The starting design was a 66-residue minibinder directed at a nuclear transport factor 2 family protein from Nocardia. The target sequence may represent a single domain of that protein.

Target: MTIAHPDSTAAELEVRDLLGRCALCADEGHAEEYRNFYSEDAVWETGDTRQAGIAELVAAAVERRRTGVSGPGSHTRHVITTLAVTIDGPKAQAVSYLQFYRNTHATPVLALIMRYSDELCRGDDGWKITHRRITPG

Starting design: MRFEVEQFRDEKGDIRFRIYDRKTGKSKELSAKELMQSDDFSDILKDALENGNKSLYYKLISLIFG

Structure prediction before any mutation:
Amino acid sequence: MTIAHPDSTAAELEVRDLLGRCALCADEGHAEEYRNFYSEDAVWETGDTRQAGIAELVAAAVERRRTGVSGPGSHTRHVITTLAVTIDGPKAQAVSYLQFYRNTHATPVLALIMRYSDELCRGDDGWKITHRRITPG
Amino acid sequence: MRFEVEQFRDEKGDIRFRIYDRKTGKSKELSAKELMQSDDFSDILKDALENGNKSLYYKLISLIFG
């Protein structure tokens, strides 16, 4: 019975932890660390804008650090909350709200709320995001 | 519609925004960081979404988030 199986329970915890660590990486990590959270062929999209494959995701993360819109030293935070995870064997789906804060070194300002719709897959190296869609929160 | 927003690339290839505020009659030219940090950012996003300018809304989102 899959629900009674330790792997099913552990899988949910692992996915929840992965999503939290991904948000921490967006705030504090080097852009190359995105490889720890997204599969090689992952798709990140919002509206008609699409980043396809880990190289594009890393390049976009590099650009955000260069311009200072987010990432280390930007005084912004990705706060993931209202998280629901569904496990289906080696695949998972997650929905969550992202609260994005600016000016976190002083009086923080909630700049916007976004909704993440995620698909994930477990490989030999653990769980990875394979598709992330971002819509208004 | 309160805000008119034009996206363009400067001489260095960086994306910038010219923003005309119909309420005040004033224009600003901002980088993506300056726009996100401005007091008007949330109102600009809300105005874009409410007036059917989904292209602008999602473009701004894509420049700021991973």

All structures and binding outcomes described here were predicted by computation, not measured.

The binder met the target mainly through three helices and their adjoining loops. On helix 1, Met36 lay against target Val69, Thr76, Phe100 and Arg102, and the following loop made polar contacts with that arginine. Helix 2 ran along target Ala111, Leu112 and Pro136. Helix 3 covered target Trp44, Thr46, Thr49, Met114 and Pro136, and just beyond it, binder Phe65 rested on target Phe100 and Leu112.

## Variant 1: Ala32Pro

Ala32Pro left computed binding about where it was in the starting design, which served as the first reference. Alanine at this helix 1 position only grazed target Val69, and proline did the same. Binder Ile61 picked up a contact with target Leu112, without a clear benefit, and the mutation was not kept.

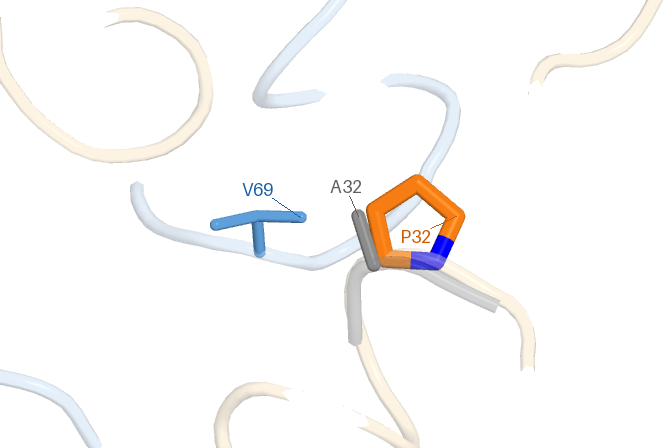
Ala32Pro beside target Val69, with the old side chain in gray, the new one in orange and the target in blue. These views use one predicted model apiece and draw its polar contacts as dashes; the description keeps to bonds found in a majority of the models.

## Variant 2: Leu49Val

Leu49Val was predicted to destabilize the complex. Leu49, on helix 2, lay against target Pro136, whereas valine made no lasting contact with the target. The shorter side chain probably could not reach the nonpolar proline ring. Leucine was retained.

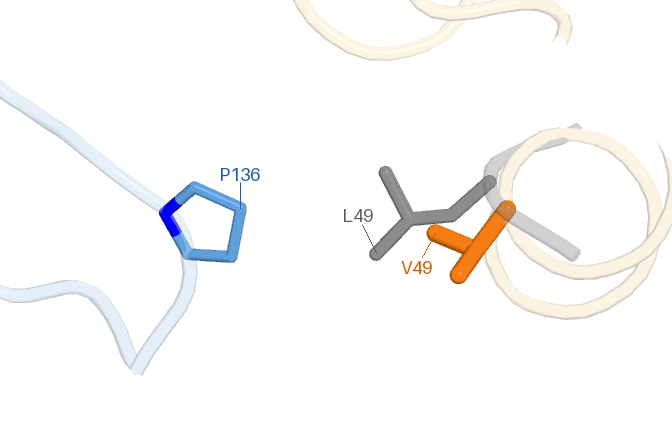
Leu49Val and target Pro136.

## Variant 3: Ser38Asp/Ser42Phe

Computed binding went down with Ser38Asp/Ser42Phe. In the reference, the backbone of loop residue Ser38 hydrogen-bonded to target Arg102, and Ser42 on helix 2 bonded to the backbone of target Ala111. Both replacements made only glancing contacts. Arg102 also lost its salt bridge with binder Asp39 and its packing with Met36, while binder Phe41 left Ala111. The pair appeared to loosen this whole stretch, although neither mutation could be singled out. Both were dropped.

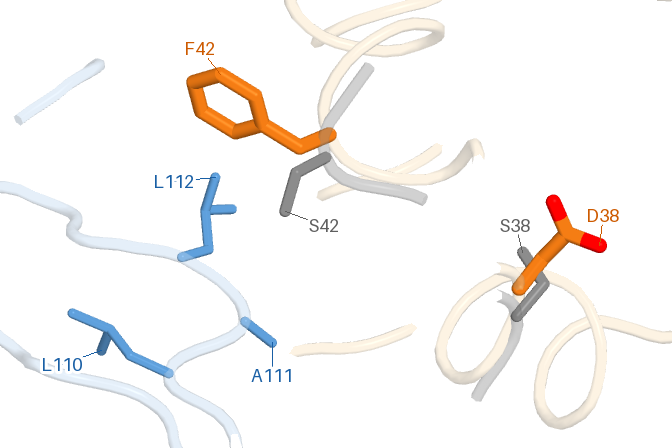
Ser38Asp/Ser42Phe with target Leu110, Ala111 and Leu112.

## Variant 4: Ile64His

The Ile64His variant was predicted to bind far worse. Ile64, on helix 3, had made a backbone hydrogen bond to target Ser70, but the histidine could not be placed reliably. A polar ring may be a poor match for nearby target Val69 and Phe100, though no dependable contacts were available to confirm this. The reference stood.

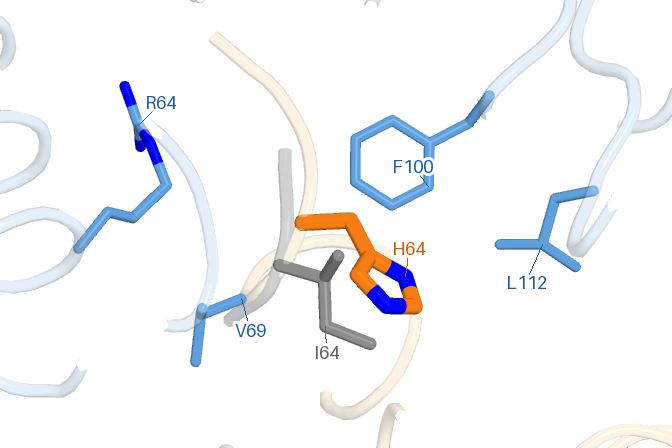
Ile64His among target Arg64, Val69, Phe100 and Leu112.

## Variant 5: Ile61Tyr

Ile61Tyr was computed to be strongly unfavorable. The isoleucine, on helix 3, sat against target Thr46 and Met114, while the position of the tyrosine remained uncertain. One possible reading is that a space suited to a compact aliphatic group could not accept a long, rigid ring. Isoleucine stayed.

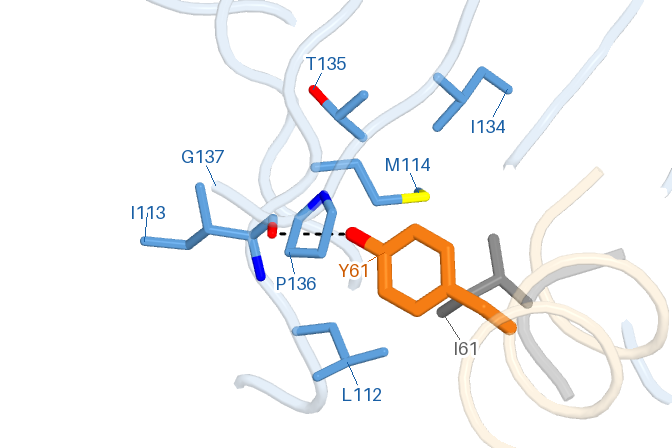
Ile61Tyr with surrounding target residues, including Leu112, Met114, Ile134 and Pro136.

## Variant 6: Asp14Gln/Gln37Asp

Asp14Gln/Gln37Asp lowered computed binding. Asp14, on strand 2, had formed a salt bridge with target Arg66, which neutral glutamine merely brushed. On helix 1, Gln37 had been marginal to the interface, and Asp37 gained a backbone hydrogen bond to target Arg102. Binder Lys33 added bonds to the target backbone, but Met36 and Phe41 lost their respective packing against target Arg102 and Ala111. The lost ion pair and packing may have outweighed the new bonds. Neither mutation was kept.

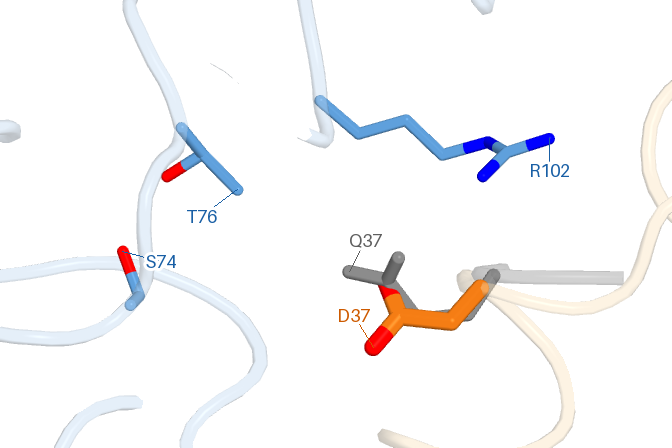
Gln37Asp near target Ser74, Thr76 and Arg102.

## Variant 7: Leu45Glu/Phe65Met

Together, Leu45Glu/Phe65Met were predicted to destabilize the complex. Leu45, on helix 2, had covered target Leu112, and glutamate found no stable partner. Met65 exchanged the phenylalanine's contacts with target Phe100 and Leu112 for Trp44 and Leu98, with a backbone hydrogen bond to target Arg64. Loss of nonpolar cover on Leu112 from both positions was a plausible cause, and the pair was discarded.

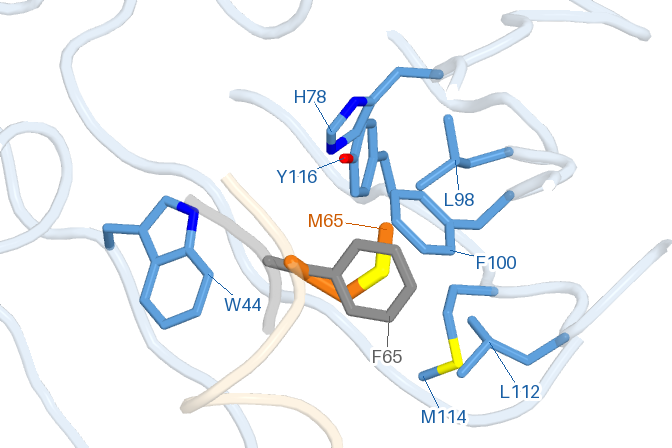
Phe65Met among target residues including Trp44, Leu98, Phe100 and Leu112.

## Variant 8: Ala32Ile

Ala32Ile was predicted to stabilize the complex. Where alanine had scarcely reached target Val69, isoleucine packed against both Val69 and Thr67. The larger hydrocarbon side chain probably filled unused space between helix 1 and the methyl groups of these residues. This variant became the reference.

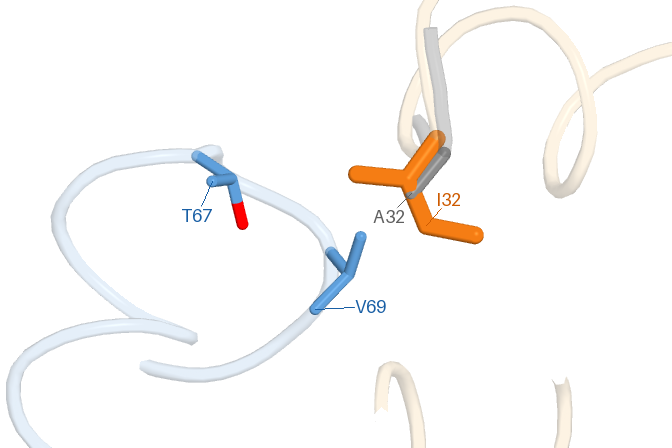
Ala32Ile with target Thr67 and Val69.

## Variant 9: Tyr57Leu/Ser62Thr

Computed binding fell sharply with Tyr57Leu/Ser62Thr, both on helix 3. Leu57 preserved the tyrosine's contact with target Pro136, while Thr62 kept target Thr49 but lost Trp44. Binder Ile61 gained Pro136. Farther away, binder Ser38 and Ser42 lost their hydrogen bonds and Met36 stopped packing against target Arg102. These distant changes suggested a shift in how the binder was seated, for which either mutation could have been responsible. The pair was not adopted.

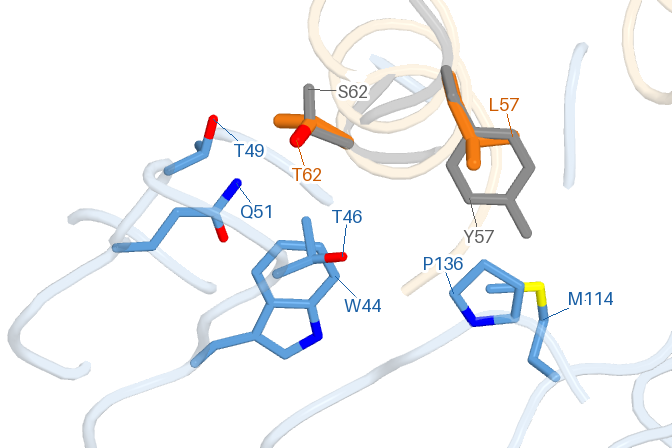
Tyr57Leu/Ser62Thr with target residues including Trp44, Thr49, Met114 and Pro136.

## Variant 10: Ser62Phe

Ser62Phe was computed to be unfavorable. Serine had fitted against target Trp44 and Thr49, whereas phenylalanine lay on Thr49 and Gln51. Binder Ile61 lost target Thr46, and the backbone of binder Gly66 switched its hydrogen bond from target Trp44 to Tyr34. The ring was probably too bulky for the place beside Trp44, and serine was retained.

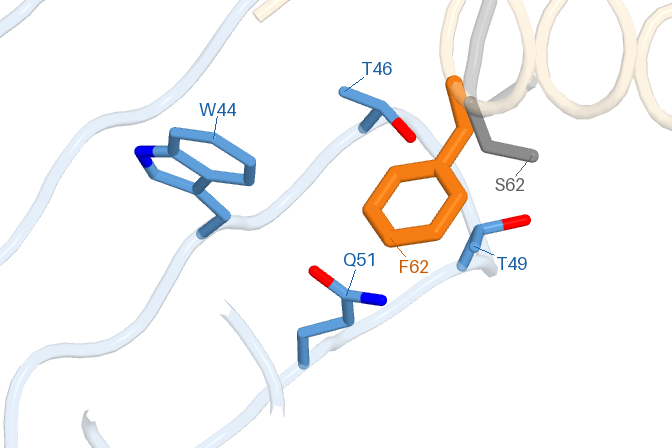
Ser62Phe beside target Trp44, Thr46, Thr49 and Gln51.

## Variant 11: Ile64Asp

Ile64Asp was predicted to destabilize the complex severely. In the current reference, Ile64 rested against target Val69 and Phe100. No trustworthy placement emerged for aspartate, so any explanation rests on chemistry alone: stripping water from a carboxylate to set it among nonpolar groups is costly. The mutation was dropped.

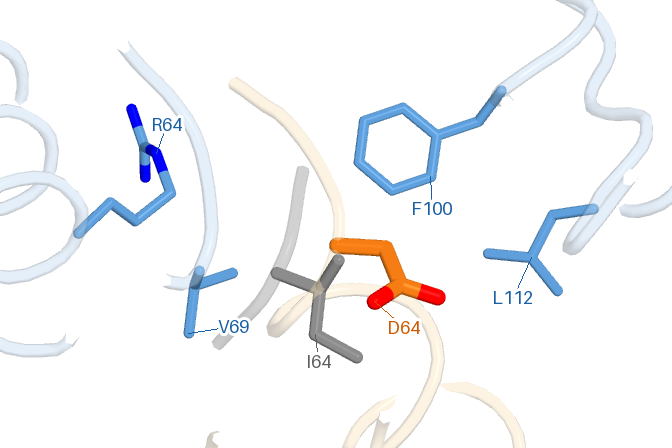
Ile64Asp with target Arg64, Val69, Phe100 and Leu112.

## Variant 12: Tyr58Lys

With Tyr58Lys, the design was predicted to bind much worse. The helix 3 tyrosine had spanned target Thr46, Gly47 and Pro136. Lysine instead lay along Thr46 and Thr49 and formed a salt bridge with target Asp48. Binder Phe65 gained target Ile134, but Ser42 lost its bond to target Ala111 and Ser62 lost Thr49. The new ion pair apparently did not compensate for the rearranged contacts, and tyrosine stayed.

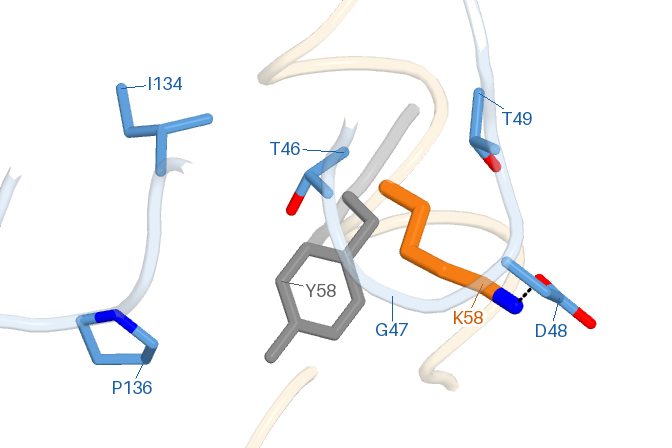
Tyr58Lys near target residues including Thr46, Gly47, Asp48, Thr49 and Pro136.

## Variant 13: Met36Leu/Tyr57Arg

Met36Leu/Tyr57Arg brought a large drop in computed binding. Leu36 kept a backbone hydrogen bond to target Arg102 but lost the methionine's packing against Val69, Thr76, Phe100 and Arg102. Arg57, like tyrosine, contacted target Pro136. Binder Phe41 and Ile61 gained nonpolar contacts, while Ile32 lost target Thr67, and binder Ser38 and Ser42 lost their hydrogen bonds. Leucine may have lacked the reach needed at position 36, although the new charge at 57 could also have contributed. Neither was kept.

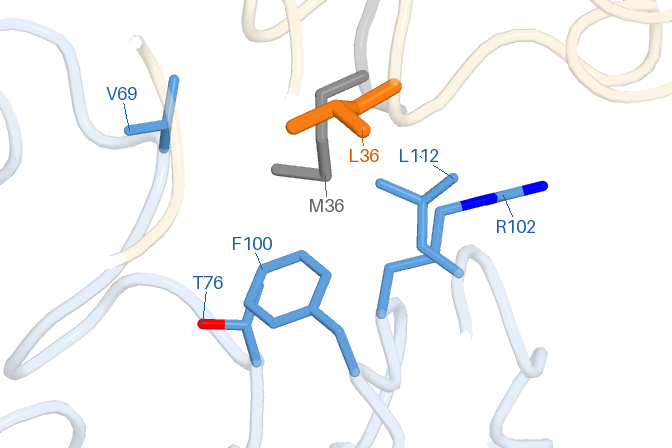
Met36Leu among target Val69, Thr76, Phe100, Arg102 and Leu112.

## Variant 14: Met36Phe/Tyr58Ser

Met36Phe/Tyr58Ser was computed to be roughly neutral. Phe36 retained target Val69, Phe100 and Arg102 and exchanged Thr76 for Ala111, though it lacked the backbone bond to Arg102. Ser58 gave up target Pro136 but stayed on Thr46 and Gly47 and hydrogen-bonded to Thr49 and the Asp48 backbone. Binder Ser38 and Ser42 lost their hydrogen bonds, while Lys33 and Tyr57 gained packing. Both mutations may have been tolerated, or one may have offset the other. The reference was unchanged.

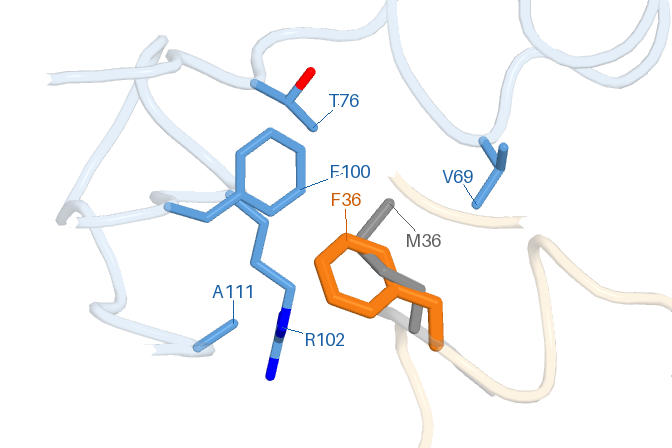
Met36Phe with target Val69, Thr76, Phe100, Arg102 and Ala111.

## Variant 15: Ile64Trp

Ile64Trp was computed to be highly unfavorable. Tryptophan contacted target Leu112 in place of Val69 and Phe100, and binder Met36 no longer packed against target Arg102. Taken with the histidine and aspartate results, this suggested that the site depended on the compact shape of isoleucine as well as its hydrophobicity. Ile64 was retained.

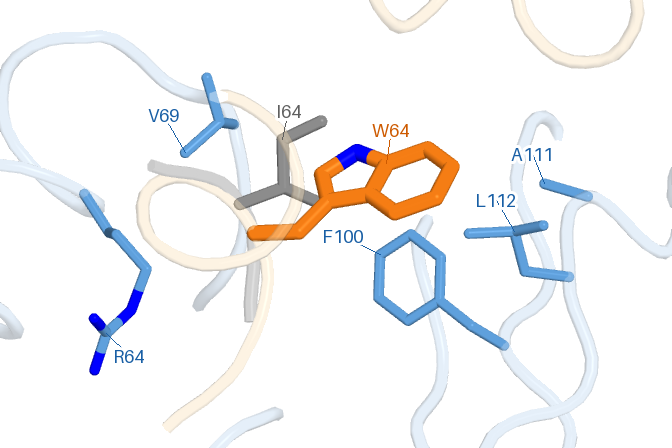
Ile64Trp beside target Arg64, Val69, Phe100, Ala111 and Leu112.

## Variant 16: Leu49Ala

The Leu49Ala variant was predicted to bind worse. Alanine lost the contact with target Pro136, and the backbone bond from binder Met36 to target Arg102 also disappeared. As with valine, the side chain seemed too short to bridge the gap from helix 2, and it was not adopted.

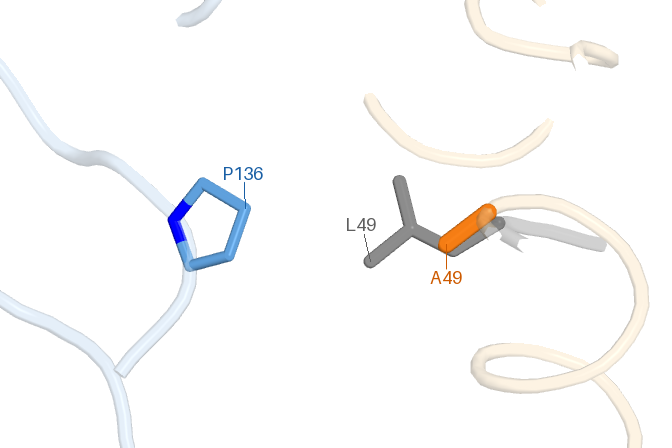
Leu49Ala and target Pro136.

## Variant 17: Ile32Ser

Computed binding went down with Ile32Ser. Serine only skimmed target Val69, giving up the isoleucine's packing there and on Thr67, and binder Met36 lost its backbone bond to target Arg102. This supported the inference that position 32 benefited from a nonpolar side chain large enough to reach both residues. Isoleucine stayed.

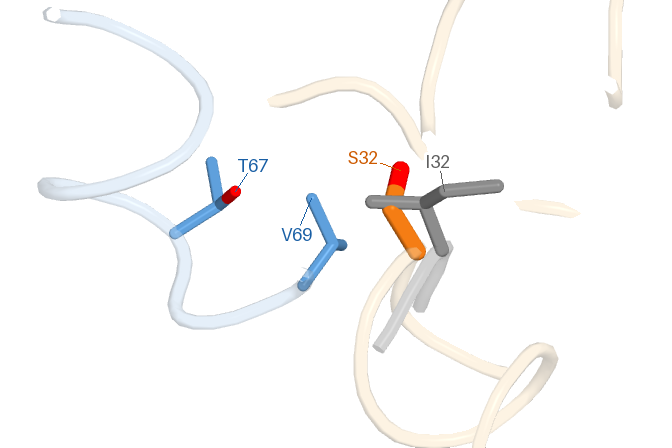
Ile32Ser near target Thr67 and Val69.

## Variant 18: Asp14Glu

Asp14Glu made little difference to predicted binding. Glutamate preserved the salt bridge with target Arg66, although it also came near the like charge of target Glu63. Either acidic side chain appeared adequate, and the reference kept aspartate.

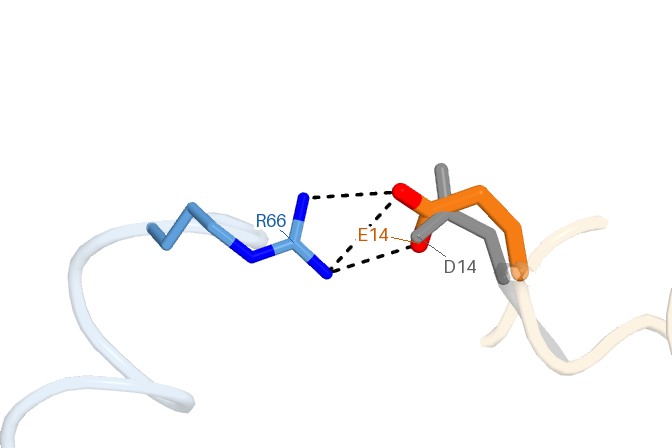
Asp14Glu with target Arg66.

## Variant 19: Gln37Met/Phe65Ile

Computed binding went up with Gln37Met/Phe65Ile. Gln37 had hardly engaged target Arg102, whereas Met37 packed against it and made a backbone hydrogen bond to it. Ile65 lost the backbone bond to target Arg64 but kept Phe100 and Leu112 and added Leu98 and Ile134. Elsewhere, binder Phe41 gained target Leu112, Tyr57 gained target Met114, Ile61 lost target Thr46, and Gly66 bonded to target Tyr34 instead of Trp44. Broader nonpolar packing probably explained the gain, though the mutations were not tested separately. Both were carried into the new reference.

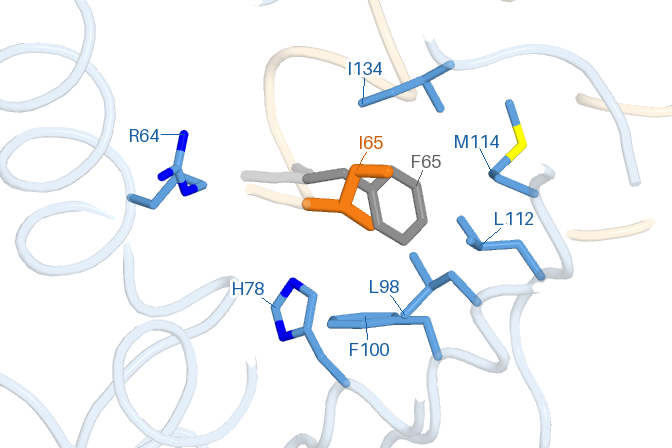
Phe65Ile among target residues including Leu98, Phe100, Leu112 and Ile134.

## The final design and the target's preferences

The best design carried Ala32Ile/Gln37Met/Phe65Ile. It was predicted to bind far better than the starting design, and its interface was modelled with confidence.

Final design: MRFEVEQFRDEKGDIRFRIYDRKTGKSKELSIKELMMSDDFSDILKDALENGNKSLYYKLISLIIG

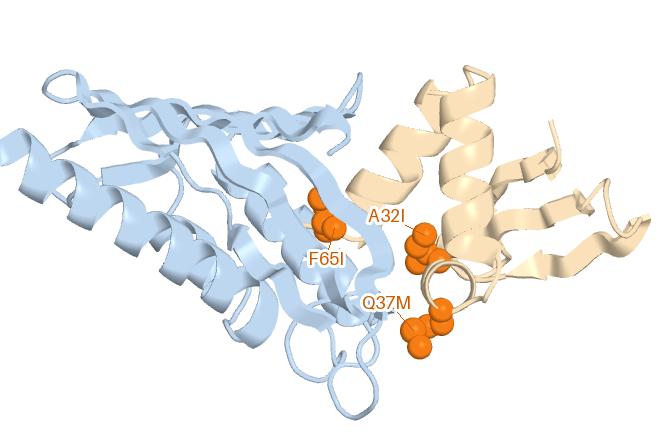
The final complex, with the target in pale blue, the binder in pale orange and the side chains that differ from the start as orange spheres.

The predictions favored compact, branched hydrophobic side chains at the binder's C-terminal end: Ile61 on target Met114, Ile64 on Phe100, and Ile65 among Leu98, Phe100, Leu112 and Ile134. On helix 1, they favored nonpolar side chains with enough reach, namely Ile32 against target Thr67 and Val69, Met36 (or possibly phenylalanine) against Val69, and Met37 along Arg102. The benefit of Ile32 was seen in isolation, whereas Met37 and Ile65 were supported only as a pair.

Around this core, the predictions preferred leucine at binder position 49 to reach target Pro136, a small serine at 62 beside target Trp44, and tyrosine over lysine at 58, where serine was tolerated alongside Phe36. Paired mutations gave weaker support for keeping binder Leu45, Tyr57, Ser38 and Ser42, and an acidic residue at 14 facing target Arg66.

The changes to avoid, by these predictions, were aromatic rings at 61, 62 or 64, a negative charge at 64, and short side chains at 32 or 49. Added salt bridges or hydrogen bonds did not by themselves ensure better computed binding, and the variants that improved it both extended nonpolar packing against the target.